# A helical minibinder against Kluyveromyces ATG10

The target is the ubiquitin-like-conjugating enzyme ATG10 from Kluyveromyces, a protein of the autophagy pathway. Its site combines strand residues (Arg64, Leu100 to Asp103, and Lys107 to Val109) with loop residues (Leu79, Thr81 to Ser83, and Met104).

Target sequence: MLTLPEYNEQIPNVRSLLTKWAKVERIQDVQDGLQLDVRLKTDTLLELHIYYDHVYHVPSIKFRLWSLDTEEDISSLRLLTLSDSELRSILNLGTFSVTLSTDMEMKSVYYYINNCDTDANVGSDVEHYLTRWISLYIRIFDLNFVP

The binder has 69 residues and initially meets the site mainly through helix 3.

Starting binder sequence: MTLAEFVESLVQEGRQLDPSLTEAQAREIIQRHIDDWIAEEGDGNVSEEDKRFLREVLLLALHKWRAQQ

Predicted starting complex, target first:
């Protein structure tokens, strides 16, 4: 587990690692962490959010998938709401579970990766916590990227 | 446009996206998922931002309904 200050101190290291991810088209600093636009496939854009969970005191991921109609313009995007089996056909979810749910603050719908096992997966040591975390969790989206 | 008027448009959109739904089924699944939004926002007129969000809520409602079938 991390405090919010510890998370905030380490998030720049995650940002730096993610700039090396070849599929990333944009990284933005946002209030609660990072927002990434990632080209998973020719016709599929991943909207990835890294944020701090104030209940579990861990870094967390929520995301959306967009279909690119002509691969030319982000404004021609269609939000995808895939079944579990469809989602597993394009992501490396393994034993991770995801839930499609509303975010009332963002006024949007996201997939949320279950984060209750995060501390067990990453180890409780605060030093380099976010680097260990992103090294494990980024594999959901790309097995070929080793931060 | 009021929320009630916009909900009617969502019901028709939901039936276009899933023709197997009756009007009553579409209304029930949409209403169930927007009740939390109504409790928090509560007002008569629907902004363009709220319309965009509620269309996403429609997609969520259909997703969850299909998962239960």
């Amino acid at each position: 587990m991390l405090t919010l200050p510890e998370y905030n101190e380490q998030i720049p290291n995650v940002r730096s690692l993610l700039t090396k991810w070849a599929k990333v088209e944009r990284i933005q600093d946002v209030q609660d962490g990072l927002q990434l636009d990632v080209r998973l496939k020719t016709d599929t854009l991943l909207e990835l959010h890294i944020y701090y969970d104030h209940v579990y005191h861990v870094p967390s991921i929520k995301f959306r998938l967009w279909s690119l109609d002509t691969e030319e313009d982000i404004s021609s995007l269609r939000l995808l709401t895939l079944s579990d089996s469809e989602l597993r056909s394009i992501l490396n979810l393994g034993t991770f579970s995801v839930t499609l749910s509303t975010d009332m603050e963002m006024k949007s719908v996201y997939y949320y990766i279950n984060n209750c096992d995060t501390d067990a997966n990453v180890g409780s040591d605060v030093e380099h916590y976010l680097t260990r975390w992103i090294s494990l969790y980024i594999r959901i989206f790309d097995l070929n990227f080793v931060p | 446009m009021t929320l009630a008027e916009f909900v009617e448009s969502l019901v028709q959109e939901g039936r276009q996206l899933d023709p197997s739904l009756t009007e009553a089924q579409a209304r029930e699944i949409i209403q169930r998922h927007i009740d939390d939004w109504i409790a928090e926002e509560g007002d008569g007129n629907v902004s363009e931002e709220d319309k965009r969000f509620l269309r996403e809520v429609l997609l969520l409602a259909l997703h969850k309904w299909r998962a239960q079938q």

Every structure and binding effect described here is computed, not measured. Each variant carries one swap in the binder, made in the best design so far and compared with it.

## Helix 1 and the target-facing side of helix 3

A4E places a negative charge in helix 1, where Ala4 has no consistent contact with the target. Against the starting design, the variant loses heavily on predicted affinity. The complex can no longer be modelled with confidence, which the contacts of Ala4 do not explain.

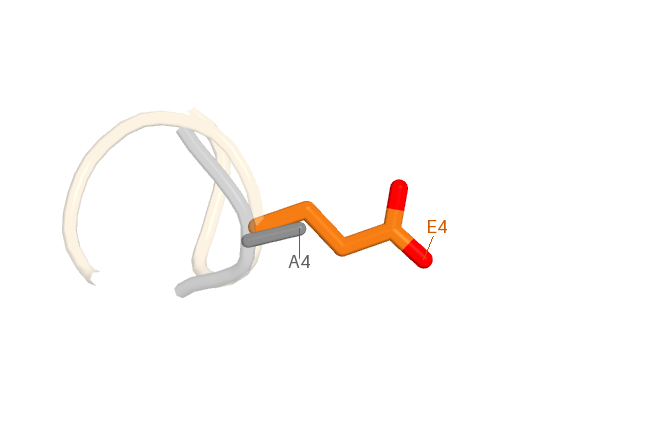
A4E laid onto the earlier design's pose, with the old side chain gray and the new one orange; target residues, blue in these close-ups, are too distant to be drawn. Dashes in these pictures mark polar contacts in a single prediction; the description keeps to bonds found in a majority of the models.

F53T replaces a helix 3 ring that rests against target Thr102, Met104, Lys107 and Ser108. All told, the variant is predicted to bind much more weakly, and its position on the target becomes uncertain. Threonine is probably too small to cover the nonpolar parts of these residues as phenylalanine does.

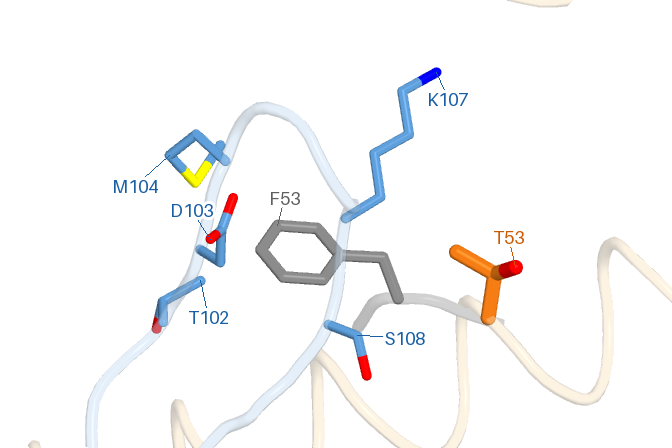
F53T with target Thr102, Asp103, Met104, Lys107 and Ser108.

E8Q removes the charge from Glu8, a helix 1 residue that does not engage the target. The swap has essentially no effect on computed binding. Gln8 also stays clear of the target, so this charge appears to matter little.

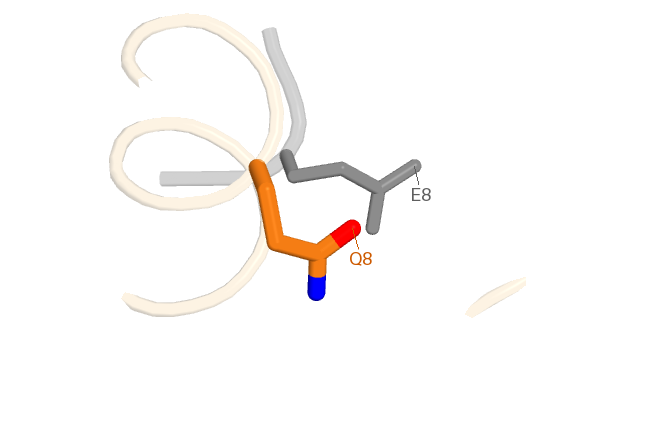
E8Q, with no target residue near enough to draw.

L59M alters a helix 3 leucine that lies against target Leu79 and Thr81. With this swap, predicted affinity falls. Met59 holds neither contact, and binder Glu49 loses its packing against target Lys107. Branched leucine may settle on this loop more readily than flexible methionine.

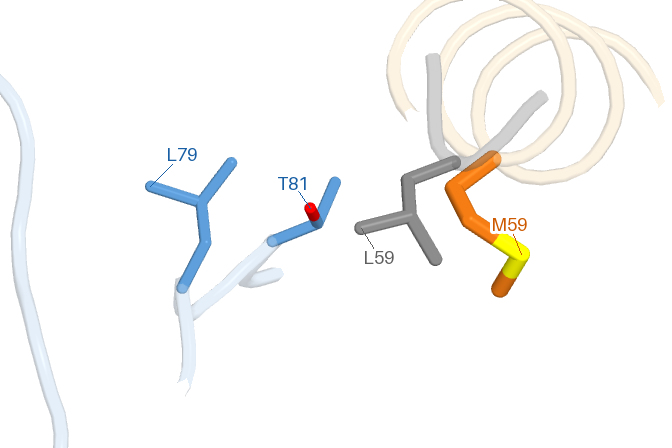
L59M with target Leu79 and Thr81.

## The end of helix 3 and the loop after helix 1

K64E reverses the charge of binder Lys64, which only grazes target Leu100 from helix 3. The modelled effect is a large improvement in binding, and the swap is carried forward. Glu64 makes no persistent target contact, while binder Glu40 now meets target Met104. A shift in charge balance or helix placement could be responsible, but the contacts do not establish a cause.

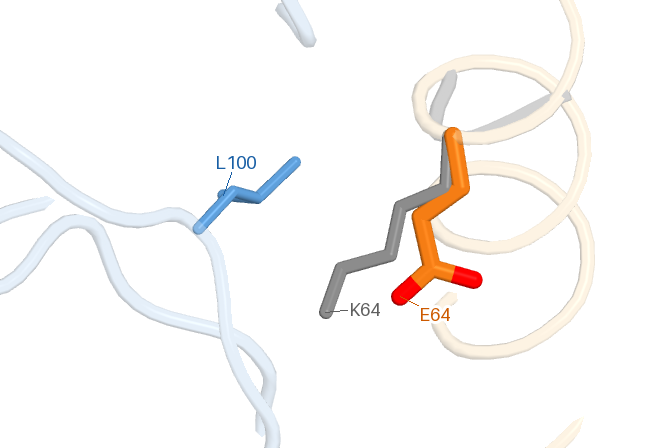
K64E with target Leu100.

L21K exchanges a hydrophobic loop residue, Leu21, that has no regular contact with the target. Against the K64E design, the variant wins on predicted affinity, making L21K+K64E the best design so far. Lys21 remains off the interface, but binder Leu3 now meets target Met104, and binder Val7 meets target Thr102 and Met104. The Glu40 contact disappears. The loop change may act indirectly, letting helix 1 settle against the site.

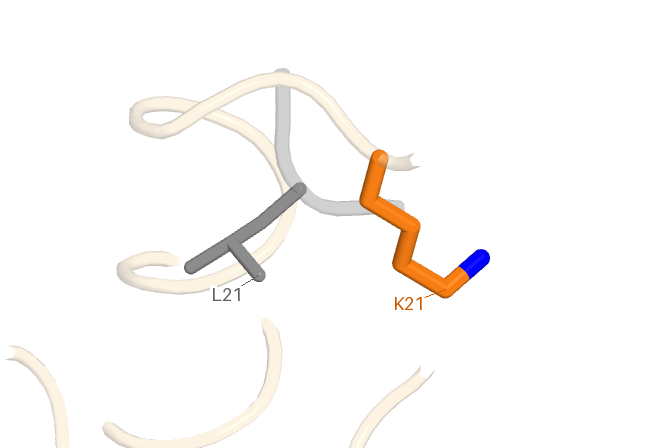
L21K, with no target residue near enough to draw.

## Helix 3 along the target strands

L60S puts a small polar residue in place of Leu60, which nestles against target Leu100, Ser101 and Val109. All told, the variant is expected to bind far more weakly. Ser60 reaches only Val109, and binder His63 loses a contact with target Thr81, although binder Ala4 gains one with target Met104. Serine probably leaves the hydrophobic surface of Leu100 and Val109 poorly covered.

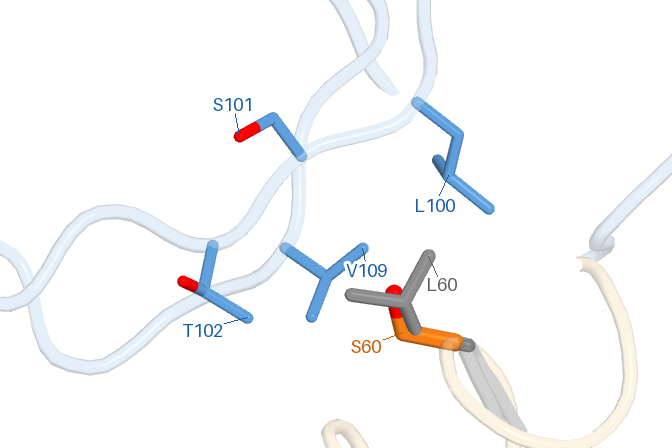
L60S with target Leu100, Ser101, Thr102 and Val109.

L60V substitutes a shorter hydrophobic side chain for the same leucine on that patch. The swap is strongly unfavorable for predicted binding. Val60 still touches target Leu100 and Val109 but misses Ser101. Hydrophobicity alone seems insufficient: leucine's reach probably matters, as may its greater preference for a helix.

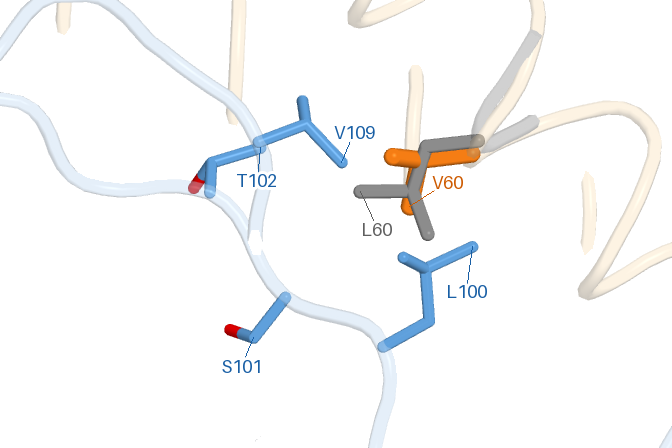
L60V with target Leu100, Ser101, Thr102 and Val109.

R52T shortens and neutralizes Arg52, a helix 3 residue that brushes target Lys107 and Ser108. With this swap, computed affinity holds about level, and the variant is not adopted. Thr52 has no lasting target contact, suggesting that the arginine's glancing contacts contribute little.

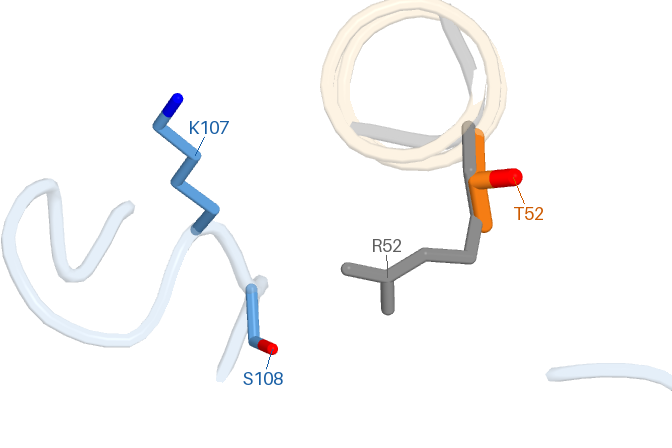
R52T with target Lys107 and Ser108.

F53W enlarges the ring lying on target Thr102, Met104, Lys107 and Ser108. Its predicted effect is to reduce binding. Trp53 keeps those partners and adds target Val109, but neighboring packing is lost: binder Leu3 leaves Met104, Val7 leaves Thr102, and Glu56 no longer rests on Val109. The larger ring seems to cover the patch while crowding other binder residues away.

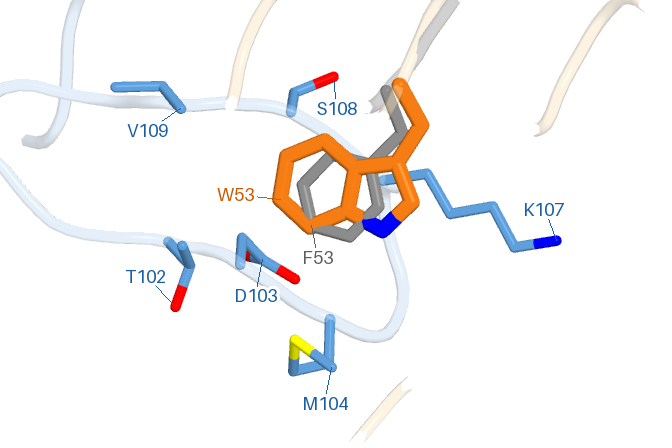
F53W with target Thr102, Asp103, Met104, Lys107, Ser108 and Val109.

## Helices 1 and 2 around target Met104

W37Y changes Trp37 in helix 2, which touches target Met104 in the starting design but has no stable target contact in the current one. Against the best design so far, the variant ties on predicted affinity. Tyr37 is likewise off the interface, where either aromatic ring appears acceptable.

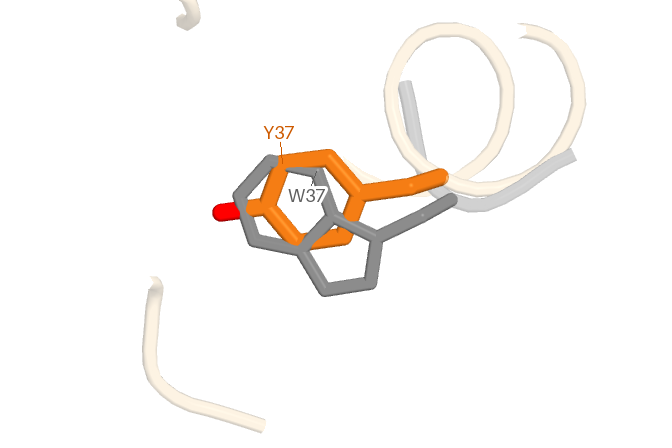
W37Y, with no target residue near enough to draw.

A4E is now made in the L21K+K64E background, where Ala4 lies at the very edge of target Met104. All told, the variant is predicted to bind no differently. Glu4 rests against Met104 without evident benefit. The same swap carries a large predicted penalty in the starting design, so its effect seems to depend on the rest of the binder, perhaps on how securely helix 1 is seated.

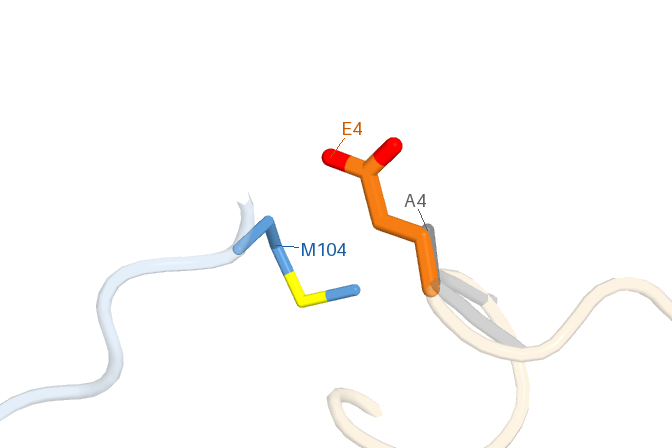
A4E with target Met104.

## Helix 3 at the center of the site and beside target Lys107

L60H introduces a polar ring where Leu60 meets target Leu100, Ser101 and Val109. The swap is unfavorable for modelled binding, though less so than serine or valine. His60 retains these partners and adds a hydrogen bond to target Thr102. Its size probably preserves coverage that the shorter residues lose, but the new bond may not repay the cost of burying a polar group against a hydrophobic patch.

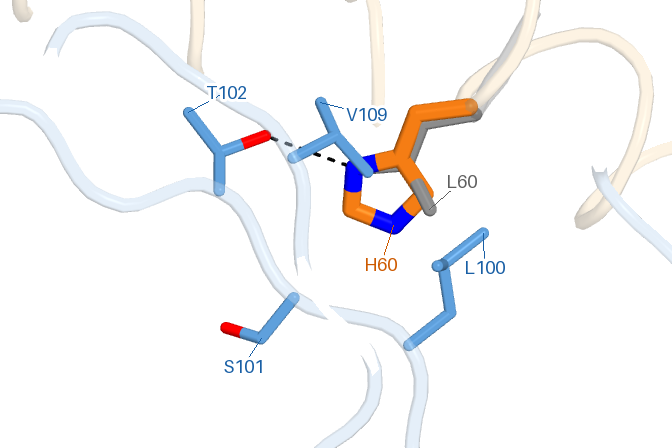
L60H with target Leu100, Ser101, Thr102 and Val109.

F53Q puts a flexible amide in place of the ring that covers target Thr102, Met104, Lys107 and Ser108. With this swap, predicted affinity falls sharply, and no reliable docked arrangement emerges. Together with the threonine and tryptophan variants, this suggests that the position needs a broad nonpolar face of about phenylalanine's size.

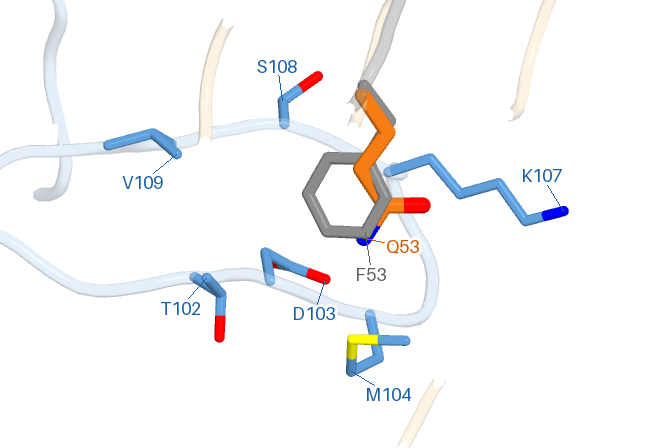
F53Q laid onto the earlier design's pose, with target Thr102, Asp103, Met104, Lys107, Ser108 and Val109.

D50Y replaces Asp50 in helix 3, a salt-bridge partner of target Lys107. This does essentially nothing to predicted binding. Tyr50 lies against the lysine instead, and that packing may compensate for the lost charge pair. Alternatively, a salt bridge exposed to water may be worth little to begin with.

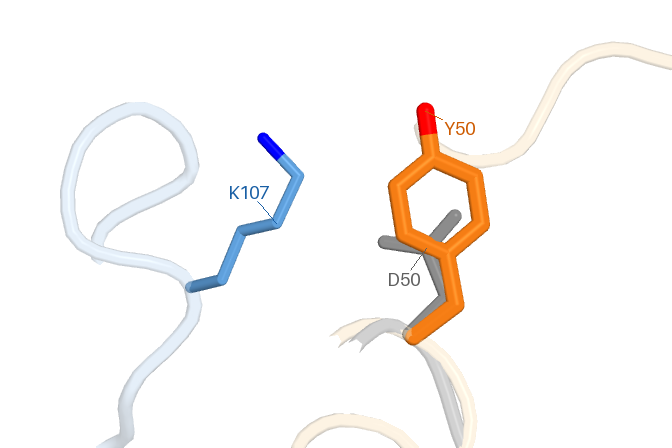
D50Y with target Lys107.

## Helix 1 and the flanks of the helix 3 interface

V7F adds bulk in helix 1, where Val7 contacts target Thr102 and Met104. Against the best design so far, the variant loses on computed affinity. Phe7 keeps only Met104, and binder Leu3 loses its hold on that residue, although binder Glu56 gains contact with target Ser108. The ring may be too large for helix 1 to lie as closely against the site.

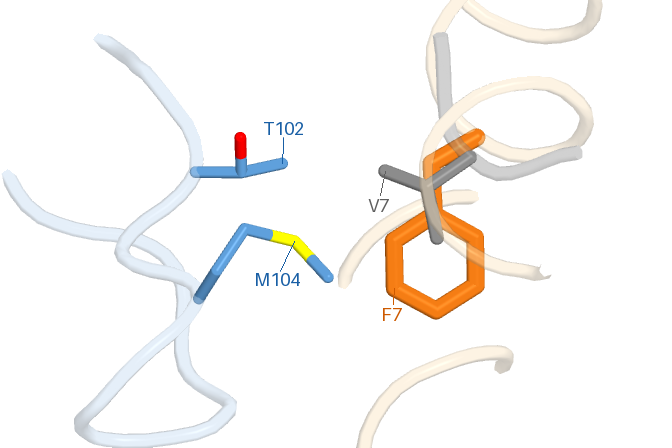
V7F with target Thr102 and Met104.

H63N alters His63 in helix 3, which touches target Thr81 and Leu100 and hydrogen-bonds to the backbone of target Leu82. All told, the variant is expected to bind more weakly. Asn63 retains only the Leu100 contact. Although asparagine can form hydrogen bonds, it probably lacks the reach and ring shape needed to span strand and loop.

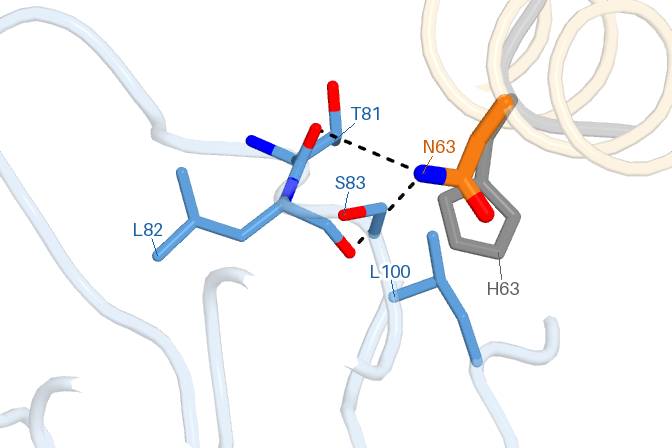
H63N with target Thr81, Leu82, Ser83 and Leu100.

E56W replaces a helix 3 glutamate that forms a salt bridge with target Arg64, touches target Leu79 and Val109, and hydrogen-bonds to the Val109 backbone. The swap has no appreciable effect on predicted binding and is not kept. Trp56 gives up the salt bridge and hydrogen bond but spreads across target Arg64, Trp66, Leu79, Ser108 and Val109. Broader packing apparently offsets the lost polar interactions.

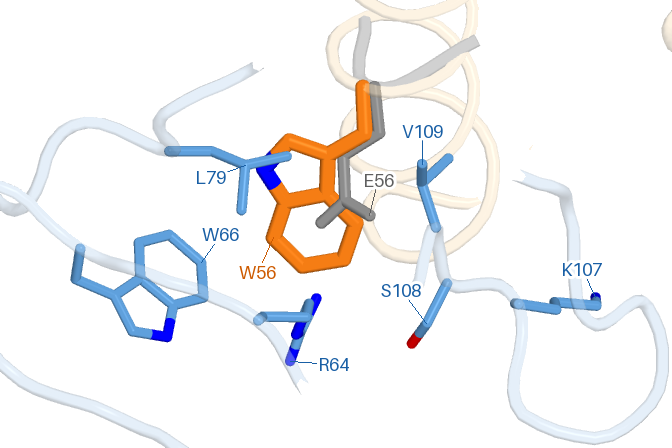
E56W with target Arg64, Trp66, Leu79, Lys107, Ser108 and Val109.

## The whole interface

The best design overall is L21K+K64E. It is predicted to bind far more strongly than the starting design, and its interface is modelled with confidence.

Final binder sequence: MTLAEFVESLVQEGRQLDPSKTEAQAREIIQRHIDDWIAEEGDGNVSEEDKRFLREVLLLALHEWRAQQ

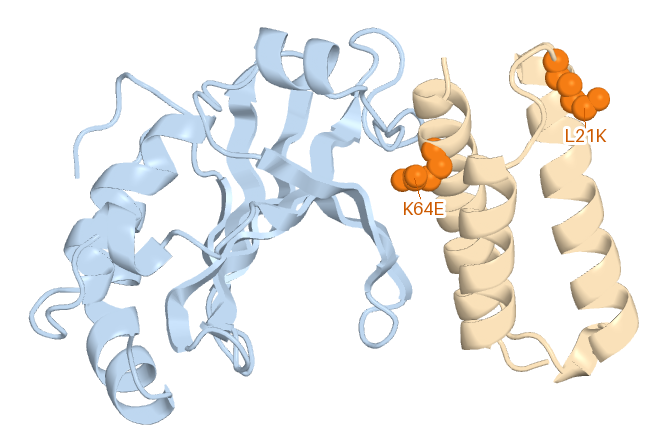
The final complex, with the target pale blue, the binder pale orange and the side chains that differ from the start as orange spheres.

The predictions favor a closely fitted hydrophobic center on binder helix 3: phenylalanine at 53 over target Thr102, Met104, Lys107 and Ser108, and leucine at 60 over target Leu100, Ser101 and Val109. Beside these, they favor binder Leu59 against target Leu79, and binder His63 reaching from target Leu100 to Thr81 and the Leu82 backbone. On helix 1, a compact Val7 joins Leu3 against target Met104.

The charged contacts appear more adaptable. Binder Glu49 and Asp50 pair with target Lys107, and binder Glu56 with target Arg64, yet tyrosine at 50 or tryptophan at 56 does about as well in the models. Away from direct contact, the predictions favor Glu64 and Lys21 in the binder, probably through indirect effects. They disfavor smaller or polar residues at 53 and 60, oversized rings at 7 and 53, methionine at 59 and asparagine at 63. An added contact is no assurance of better predicted binding, particularly when it comes at the expense of neighboring packing.